Target, triosephosphate isomerase from a Micrarchaeota archaeon: MIVLNLKNYEETYRRIDLLVDSAREAMQTTGVRVVVVPPCTHLSRARYANKEVFAQHVSPVEPGSHTGEVLPEAVKDLRIKGSMINHSEKRCPELVKDAVKRLKKLNLESLVCAESPEECKKFARYRPSFIAIEPPELIGSGKSISSKKPKVISESLDAVHSVSTEIPLLVGAGVSTPKDVEKGLALGASGVLLASAFVKANEPLKFLQKLAKPFEKFM

Starting binder, a nanobody (VHH): QVQLQESGGGLVQPGGSLRLSCAASGRTLSLNSMGWFRQAPGKGREFVASINWTGSITDYTDSVKGRFTISRDNAKNTMYLQMNNLKPEDTATYYCARTVLSDPDINEGDYNHWGQGTQVTVSS

Here is the predicted structure of the unmutated complex.
């Protein structure tokens, strides 16, 4: 599985159609599940062109007087497949349990971001659909967790599997090359979470097709 | 490439049961949704049942509801179709299929990998 956090780069909104179409085509040509995670302003646009879209965040609030919040029911109404929760740029560890519960009740998937093996274990108890391990010191560094902290991947996987063997672990932080993906998969990860390497790629489709190649070996 | 192999087909009397299996070999990860389709001689391929990658969401064509049960064992990379109270009109070649999409669909065009099929014959 490849998860593409589009964040809020200038290229994100300037290139949105290219990015979303590239993700759809890469999924079709490679057979690897590719999920696009656009900003809330582009959820409807992205969903029109691609069936595999997550929100960047949801607020576990009920429908009502919640100006500025992202409502899980509204995400479902757009036919969005799930959401990321607790990304390092929008940490909400106190809300993770309730957000996962709300998404599950709505038959939506949850991707919970964790900063350490200890957080992976804590969040695994909430039974999210996925957990992503992203050490904060590597986020945006261009240095892959697979190369720089492979022990964190194995410890995070052990931590999650101590609670449930059915929760896939994704690896993030500095993933940019097919080699980064290959190393993560060899350590037992089920996929990757990346951002700027895709969003800023000259040829996003070719970038994804290359990034997907290691999945043939481990899958 | 992923290969899907159906098994468990055969000849059965009306009212009987069969359990079909679909095993993946050379596999991709079990994060994919799967389905069963069937094709009777001289007819188009029709949707039978589908299951998402966790097994939490299932769907069935109306003619098999309450008689057929789809399930999966991700540890064995295998999907199953339990077929109870079989009828002559259930006679077909049964295909397993896999989609990269998170939600299983009745549209065969959304499935990107297919097995070779297993024959089910319901005859007295």
């Amino acid at each position: 599985m490849i998860v593409l956090n589009l964040k809020n780069y200038e290229e994100t909104y300037r290139r949105i159609d290219l990015l979303v179409d590239s993700a759809r085509e890469a999924m079709q040509t490679t057979g690897v599940r590719v999920v696009v995670v656009p900003p809330c302003t582009h959820l409807s646009r992205a969903r029109y062109a691609n069936k595999e879209v997550f929100a960047q965040h949801v607020s576990p609030v009920e429908p009502g007087s919640h100006t500025g919040e992202v409502l899980p029911e509204a995400v479902k109404d757009l036919r969005i497949k799930g959401s990321m929760i607790n990304h390092s740029e929008k940490r909400c560890p106190e809300l993770v349990k309730d957000a996962v519960k709300r998404l599950k009740k709505l038959n939506l998937e949850s991707l919970v971001c964790a900063e350490s093996p200890e957080e992976c274990k804590k969040f695994a108890r909430y039974r999210p659909s996925f957990i992503a391990i992203e050490p904060p010191e590597l986020i945006g560094s261009g240095k892959s967790i697979s190369s720089k902290k492979p022990k964190v991947i194995s410890e995070s996987l052990d931590a999650v599997h101590s609670v449930s063997t059915e929760i896939p672990l994704l690896v993030g932080a500095g993933v940019s090359t097919p080699k980064d993906v290959e190393k993560g998969l060899a350590l037992g990860a089920s996929g990757v979470l990346l951002a700027s390497a895709f969003v800023k790629a000259n040829e996003p489709l070719k970038f994804l097709q290359k990034l997907a190649k290691p999945f043939e070996k481990f899958m | 490439q992923v290969q899907l192999q159906e098994s468990g087909g055969g000849l059965v009397q009306p009212g009987g049961s069969l359990r079909l299996s679909c095993a993946a070999s050379g596999r991709t990860l079990s994060l994919n949704s799967m389905g069963w389709f069937r094709q009777a001689p001289g007819k188009g391929r029709e949707f039978v049942a589908s299951i998402n990658w966790t097994g939490s969401i299932t769907d069935y064509t109306d003619s098999v509801k309450g008689r057929f049960t789809i399930s999966r064992d991700n540890a064995k990379n295998t999907m199953y179709l339990q077929m109870n109270n079989l009828k002559p009109e259930d006679t077909a070649t049964y295909y397993c299929a896999r989609t990269v999409l998170s939600d299983p669909d009745i549209n065969e065009g959304d499935y990107n990998h297919w097995g070779q099929g297993t024959q089910v014959t319901v005859s007295s």

The site combined nonpolar and charged surfaces. In the starting design, CDR1 lay against target F130, P168, S190 and the C-terminal M219, while W53 of CDR2 hydrogen-bonded to target E109. CDR3 stretched from target M27 and G31 to a charged patch formed by K51, E52 and K81.

All structures and outcomes here were predictions, with no experimental measurements behind them. Residues were numbered sequentially along each chain, not by an antibody scheme. Each design was built from, and compared with, the best one so far (the baseline).

## Design 1: D105→E

D105→E in CDR3 left the modelled interaction essentially unchanged. Both aspartate and the longer glutamate formed a salt bridge with target K51, suggesting that the flexible lysine could accommodate either reach. The starting design remained the baseline.

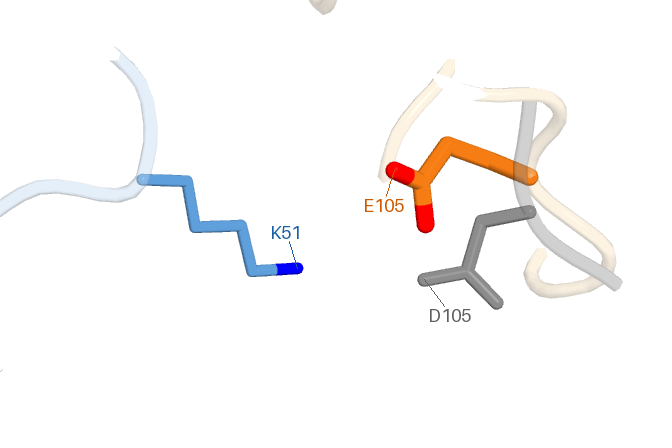
D105→E beside target K51, with the old side chain in gray, the new one in orange and the target in blue. These views use one predicted model apiece and draw its polar contacts as dashes; the discussion ignores those that don't recur across predictions.

## Design 2: D103→R

With D103→R in CDR3, the design underperformed in silico. Aspartate had rested against target K81 and formed a salt bridge with it, whereas the mutant could not be placed reliably on the target. Putting a positive charge opposite a lysine probably turned attraction into repulsion. D103 was retained.

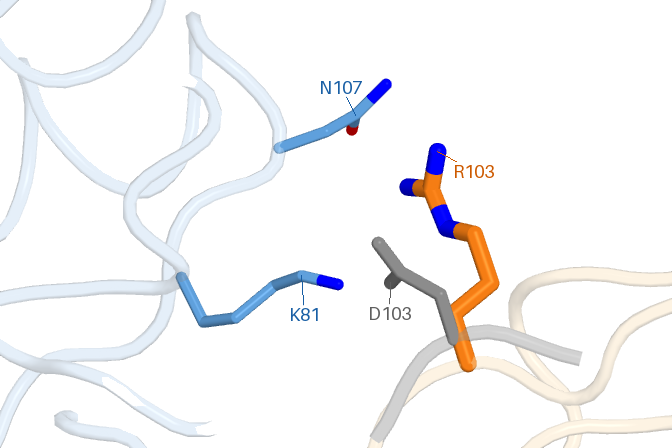
D103→R with target K81 and N107.

## Design 3: L29→F

L29→F in CDR1 produced a predicted gain. Leucine had touched target S190, but phenylalanine made no lasting contact with the target. Instead, nearby binder R27 acquired hydrogen bonds to the backbone of target L185 and A189. The benefit therefore seemed indirect, perhaps arising from a change in how the loop sat. This design became the baseline.

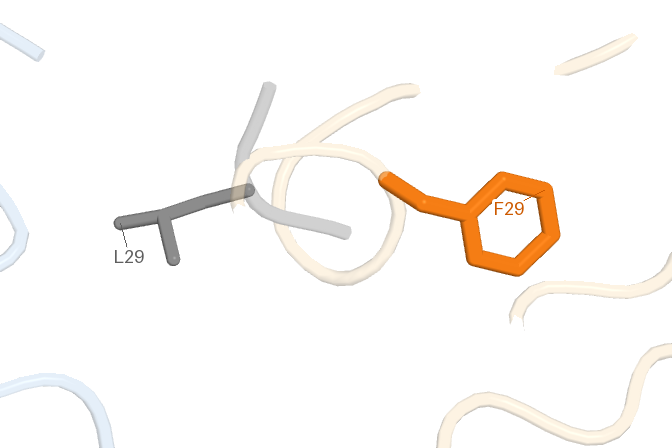
L29→F, with the old binder laid onto the new pose and no target residue near enough to draw.

## Design 4: S102→K

S102→K in CDR3 caused a large predicted loss. Serine had hydrogen-bonded to target E52 through both its backbone and its side chain. Although lysine could in principle pair with glutamate, the mutant yielded no dependable arrangement of the complex. A long side chain may have been unable to reproduce the close fit of the small hydroxyl. The mutation was dropped.

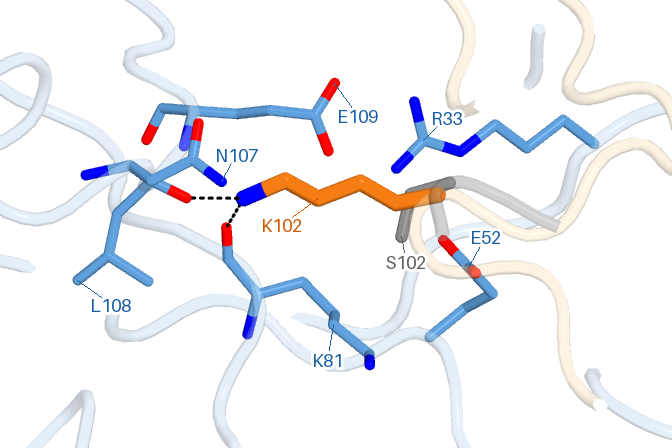
S102→K among target R33, E52, K81 and E109.

## Design 5: I57→V

The design carrying I57→V in CDR2 performed on a par with the baseline in silico. Isoleucine had leaned on target N107, and valine, one carbon smaller, did not hold that contact. This packing apparently contributed little. The baseline kept I57.

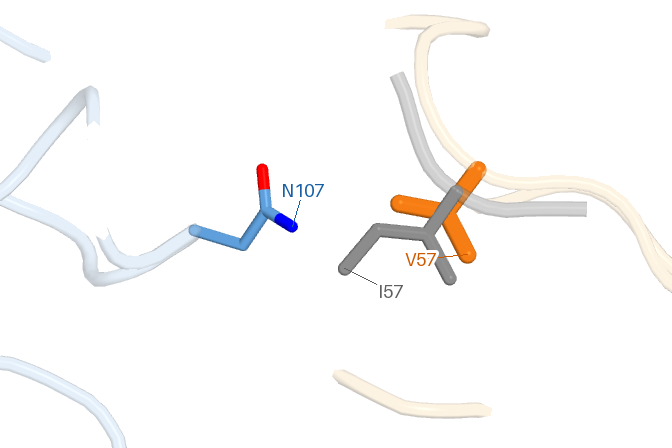
I57→V next to target N107.

## Design 6: T28→L

With T28→L in CDR1, the modelled interaction became much stronger. Threonine had contacted target M219. Leucine instead settled against target S190, F215 and F218, and its backbone hydrogen-bonded to that of F218. A larger, nonpolar side chain plausibly suited these aromatic rings better than a short, polar one.

Nearby, binder R27 gained a hydrogen bond to the backbone of target G188, and binder L31 reached target S190. Packing was lost between binder I57 and target N107, and between binder V100 and target R33. L28 joined F29 in the baseline.

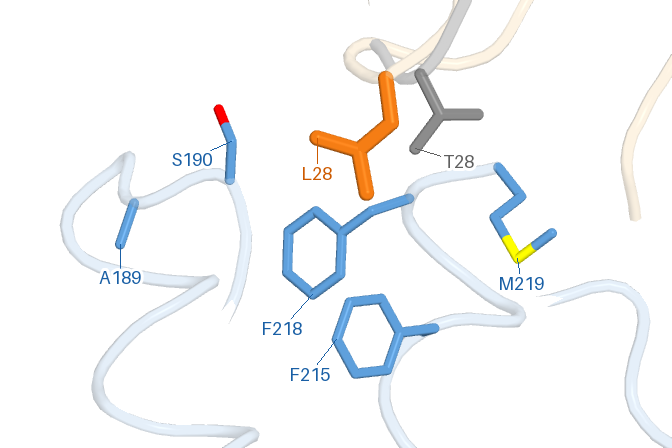
T28→L with target S190, F215, F218 and M219.

## Design 7: L28→I

L28→I weakened the modelled interaction. Isoleucine preserved the backbone hydrogen bond and the packing with target F218, but exchanged target S190 and F215 for M219. Since the two side chains are isomers, shape was the likely cause: isoleucine, like the original threonine, branches next to the backbone, and neither reached F215. Leucine stayed.

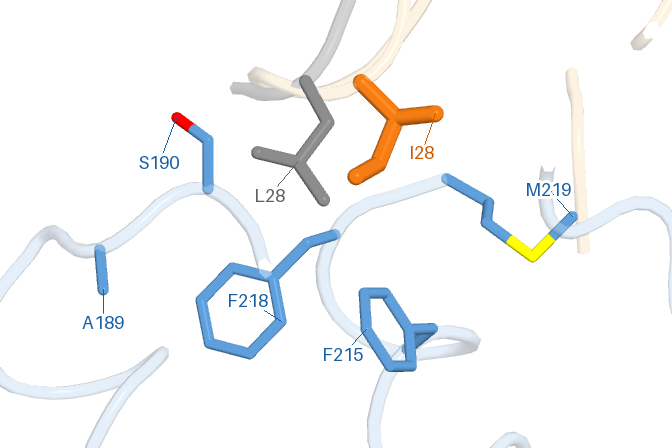
L28→I beside target S190, F215, F218 and M219.

## Design 8: L28→N + V100→M

Combining L28→N + V100→M, in CDR1 and CDR3 respectively, gave a large predicted loss. In the baseline, L28 lay against target S190, F215 and F218, and V100 against target M27 and G31. The mutant's placement was too uncertain for its contacts to be read. Polar asparagine may have suited the aromatic patch poorly, and methionine may have been too long for its site, but the effects could not be separated. Neither mutation was kept.

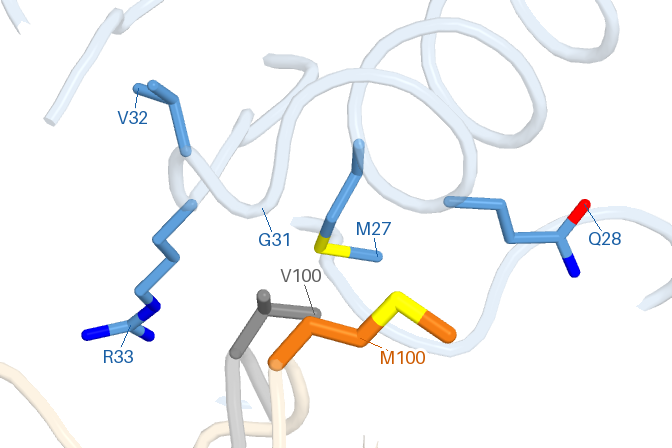
V100→M with target M27, Q28, G31, V32 and R33.

## Design 9: N32→F + V100→P

The design with N32→F + V100→P, in CDR1 and CDR3 respectively, outperformed the baseline in silico. Binder N32 had lacked a stable partner on the target, whereas phenylalanine met target M219, a favorable type of pairing between a ring and a methionine. Proline kept valine's contacts with target M27 and G31 and added target V32 and R33, possibly while stiffening CDR3.

Binder N112 also came to rest on target G31, while binder D103 lost its packing on target K81 but kept the salt bridge. Neither mutation was tested alone, so the credit could not be divided. Both entered the baseline.

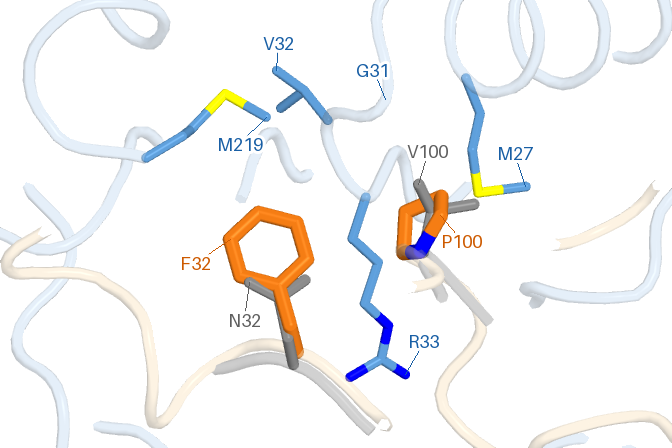
N32→F + V100→P with target M27, G31, V32, R33 and M219.

## Design 10: G26→K + P100→I

G26→K + P100→I made the modelled interaction much weaker. In CDR1, lysine packed against target F218 and M219, which glycine had only grazed. In CDR3, isoleucine held target M27 and G31 but, like valine in the previous baseline, missed V32 and R33.

Binder V2 also separated from target M219, binder L101 left target M27, and binder R27 lost its backbone hydrogen bond to target F218. Binder D103 regained its packing on target K81. Replacing either a flexible glycine or a rigid proline can reshape a loop, so either mutation could have been responsible. Both were discarded.

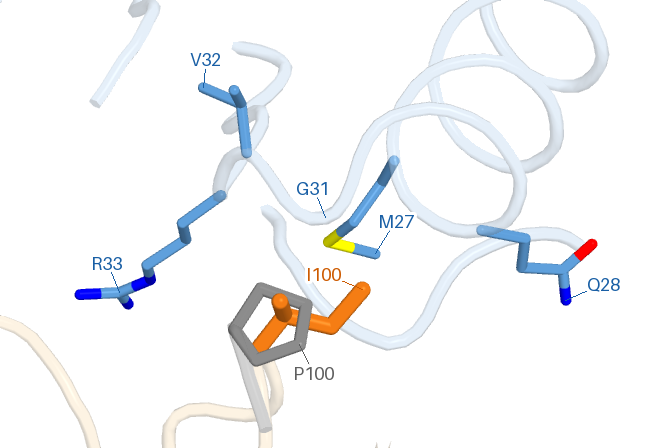
P100→I near target M27, G31, V32 and R33.

## Design 11: L28→S + N112→Q

L28→S + N112→Q led to a predicted loss. Serine hydrogen-bonded to the backbone of target F218 and touched M219, but gave up leucine's packing on S190, F215 and F218. Binder R27 lost its hold on target G188 while gaining packing on F218, and binder V2 lost target M219. In CDR3, glutamine contacted target G31 just as asparagine had. The contacts thus pointed toward position 28, although the pair did not isolate it. The baseline was unchanged.

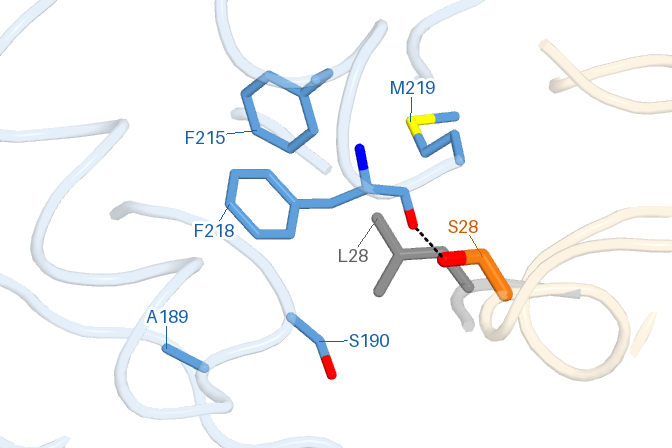
L28→S with target S190, F215, F218 and M219.

## Design 12: S102→D

With S102→D, the design underperformed in silico by a wide margin. Serine's hydrogen bonds to target E52 disappeared, and aspartate only brushed E52 and K81. Repulsion between the carboxylates was a likely cause. The disturbance also spread: binder D110 lost its salt bridge to target K51, and binder W53 lost its hydrogen bond to target E109 and its packing on S129, while picking up R33. S102 was retained.

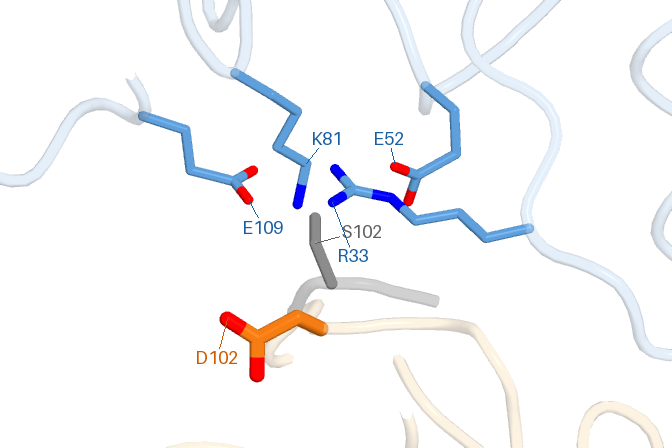
S102→D among target R33, E52, K81 and E109.

## Design 13: D103→Q

D103→Q brought no clear predicted gain or loss. A hydrogen bond to target K81 replaced the salt bridge, and binder N112 slipped away from target G31. Taken with the earlier arginine result, this suggested that K81 accepted an acidic or neutral polar partner more readily than a positive one. The baseline kept aspartate.

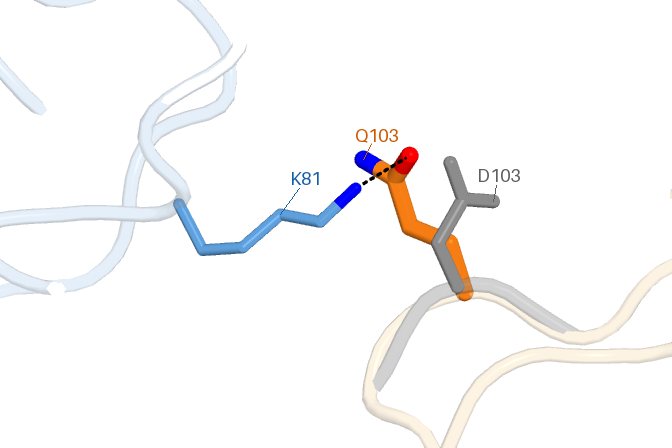
D103→Q beside target K81.

## Design 14: S102→K

S102→K, now made on the baseline containing L28, F32 and P100, weakened the modelled interaction. This time the contacts could be read: lysine left target E52 to pack against E109 and form a salt bridge with it. Binder W53 lost its contacts with target E109 and S129 and gained one with R33. The new salt bridge apparently did not repay the loss of the serine and tryptophan interactions. The mutation was not kept.

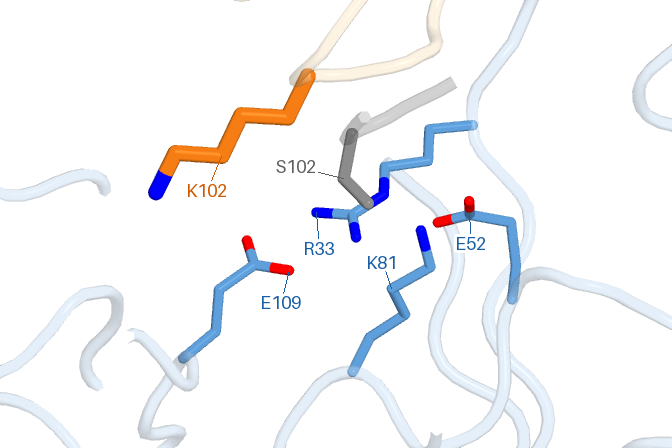
S102→K with target R33, E52, K81 and E109.

## Design 15: L31→I

After L31→I in CDR1, the modelled interaction was about as strong as before. Both isomers lay against target P168 and S190, so this position appeared less sensitive to branching than position 28. L31 remained.

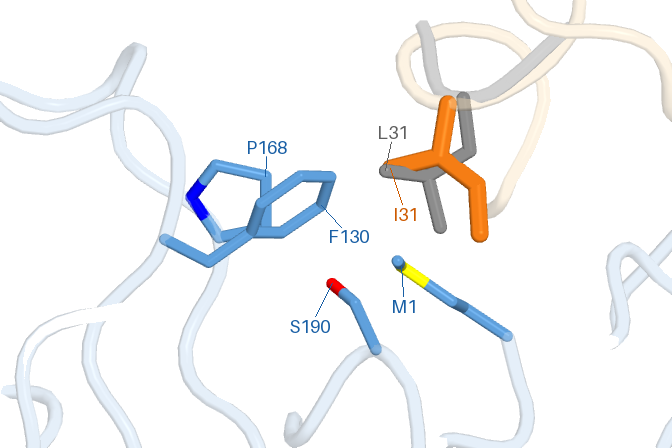
L31→I near target M1, F130, P168 and S190.

## Final design and target preferences

The best design carried T28→L + L29→F + N32→F + V100→P. It far outperformed the starting nanobody in silico, and its interface was predicted with confidence.

Final sequence: QVQLQESGGGLVQPGGSLRLSCAASGRLFSLFSMGWFRQAPGKGREFVASINWTGSITDYTDSVKGRFTISRDNAKNTMYLQMNNLKPEDTATYYCARTPLSDPDINEGDYNHWGQGTQVTVSS

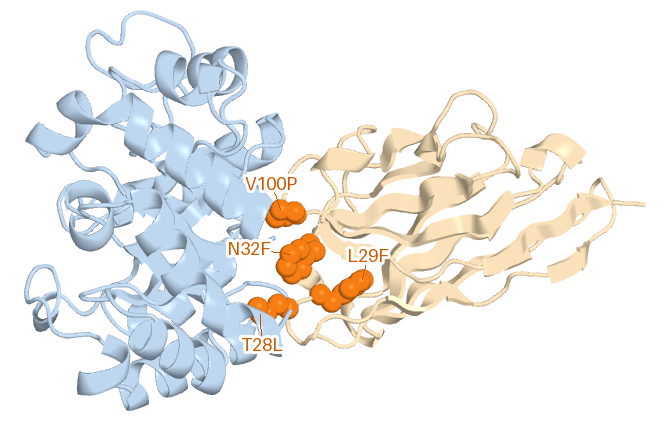
The whole final complex, with the target in pale blue, the binder in pale orange and the side chains that differ from the start as orange spheres.

At the target's C-terminal patch, the predictions favored leucine at binder position 28, reaching target S190, F215 and F218. Beside it, binder R27 hydrogen-bonded to the backbone of target L185, G188 and A189, apparently helped by phenylalanine at position 29. Binder F32 and P100 were favored as a pair, covering target M219 and the surface formed by M27, G31, V32 and R33. Position 31 accepted leucine or isoleucine.

On the charged side, the predictions favored a small, neutral serine at binder position 102 against target E52, with binder W53 left in place on target E109. Position 103 accepted aspartate or glutamine opposite target K81. Position 105 accepted either acid opposite target K51, which also paired with binder D110.

The predictions disfavored threonine or isoleucine at binder position 28, lysine or aspartate at 102, and arginine at 103. Asparagine or serine at 28, methionine or isoleucine at 100, lysine at 26 and glutamine at 112 appeared only in underperforming pairs, so the evidence against each was less direct. A new contact was no guarantee of a predicted gain when established ones were lost with it.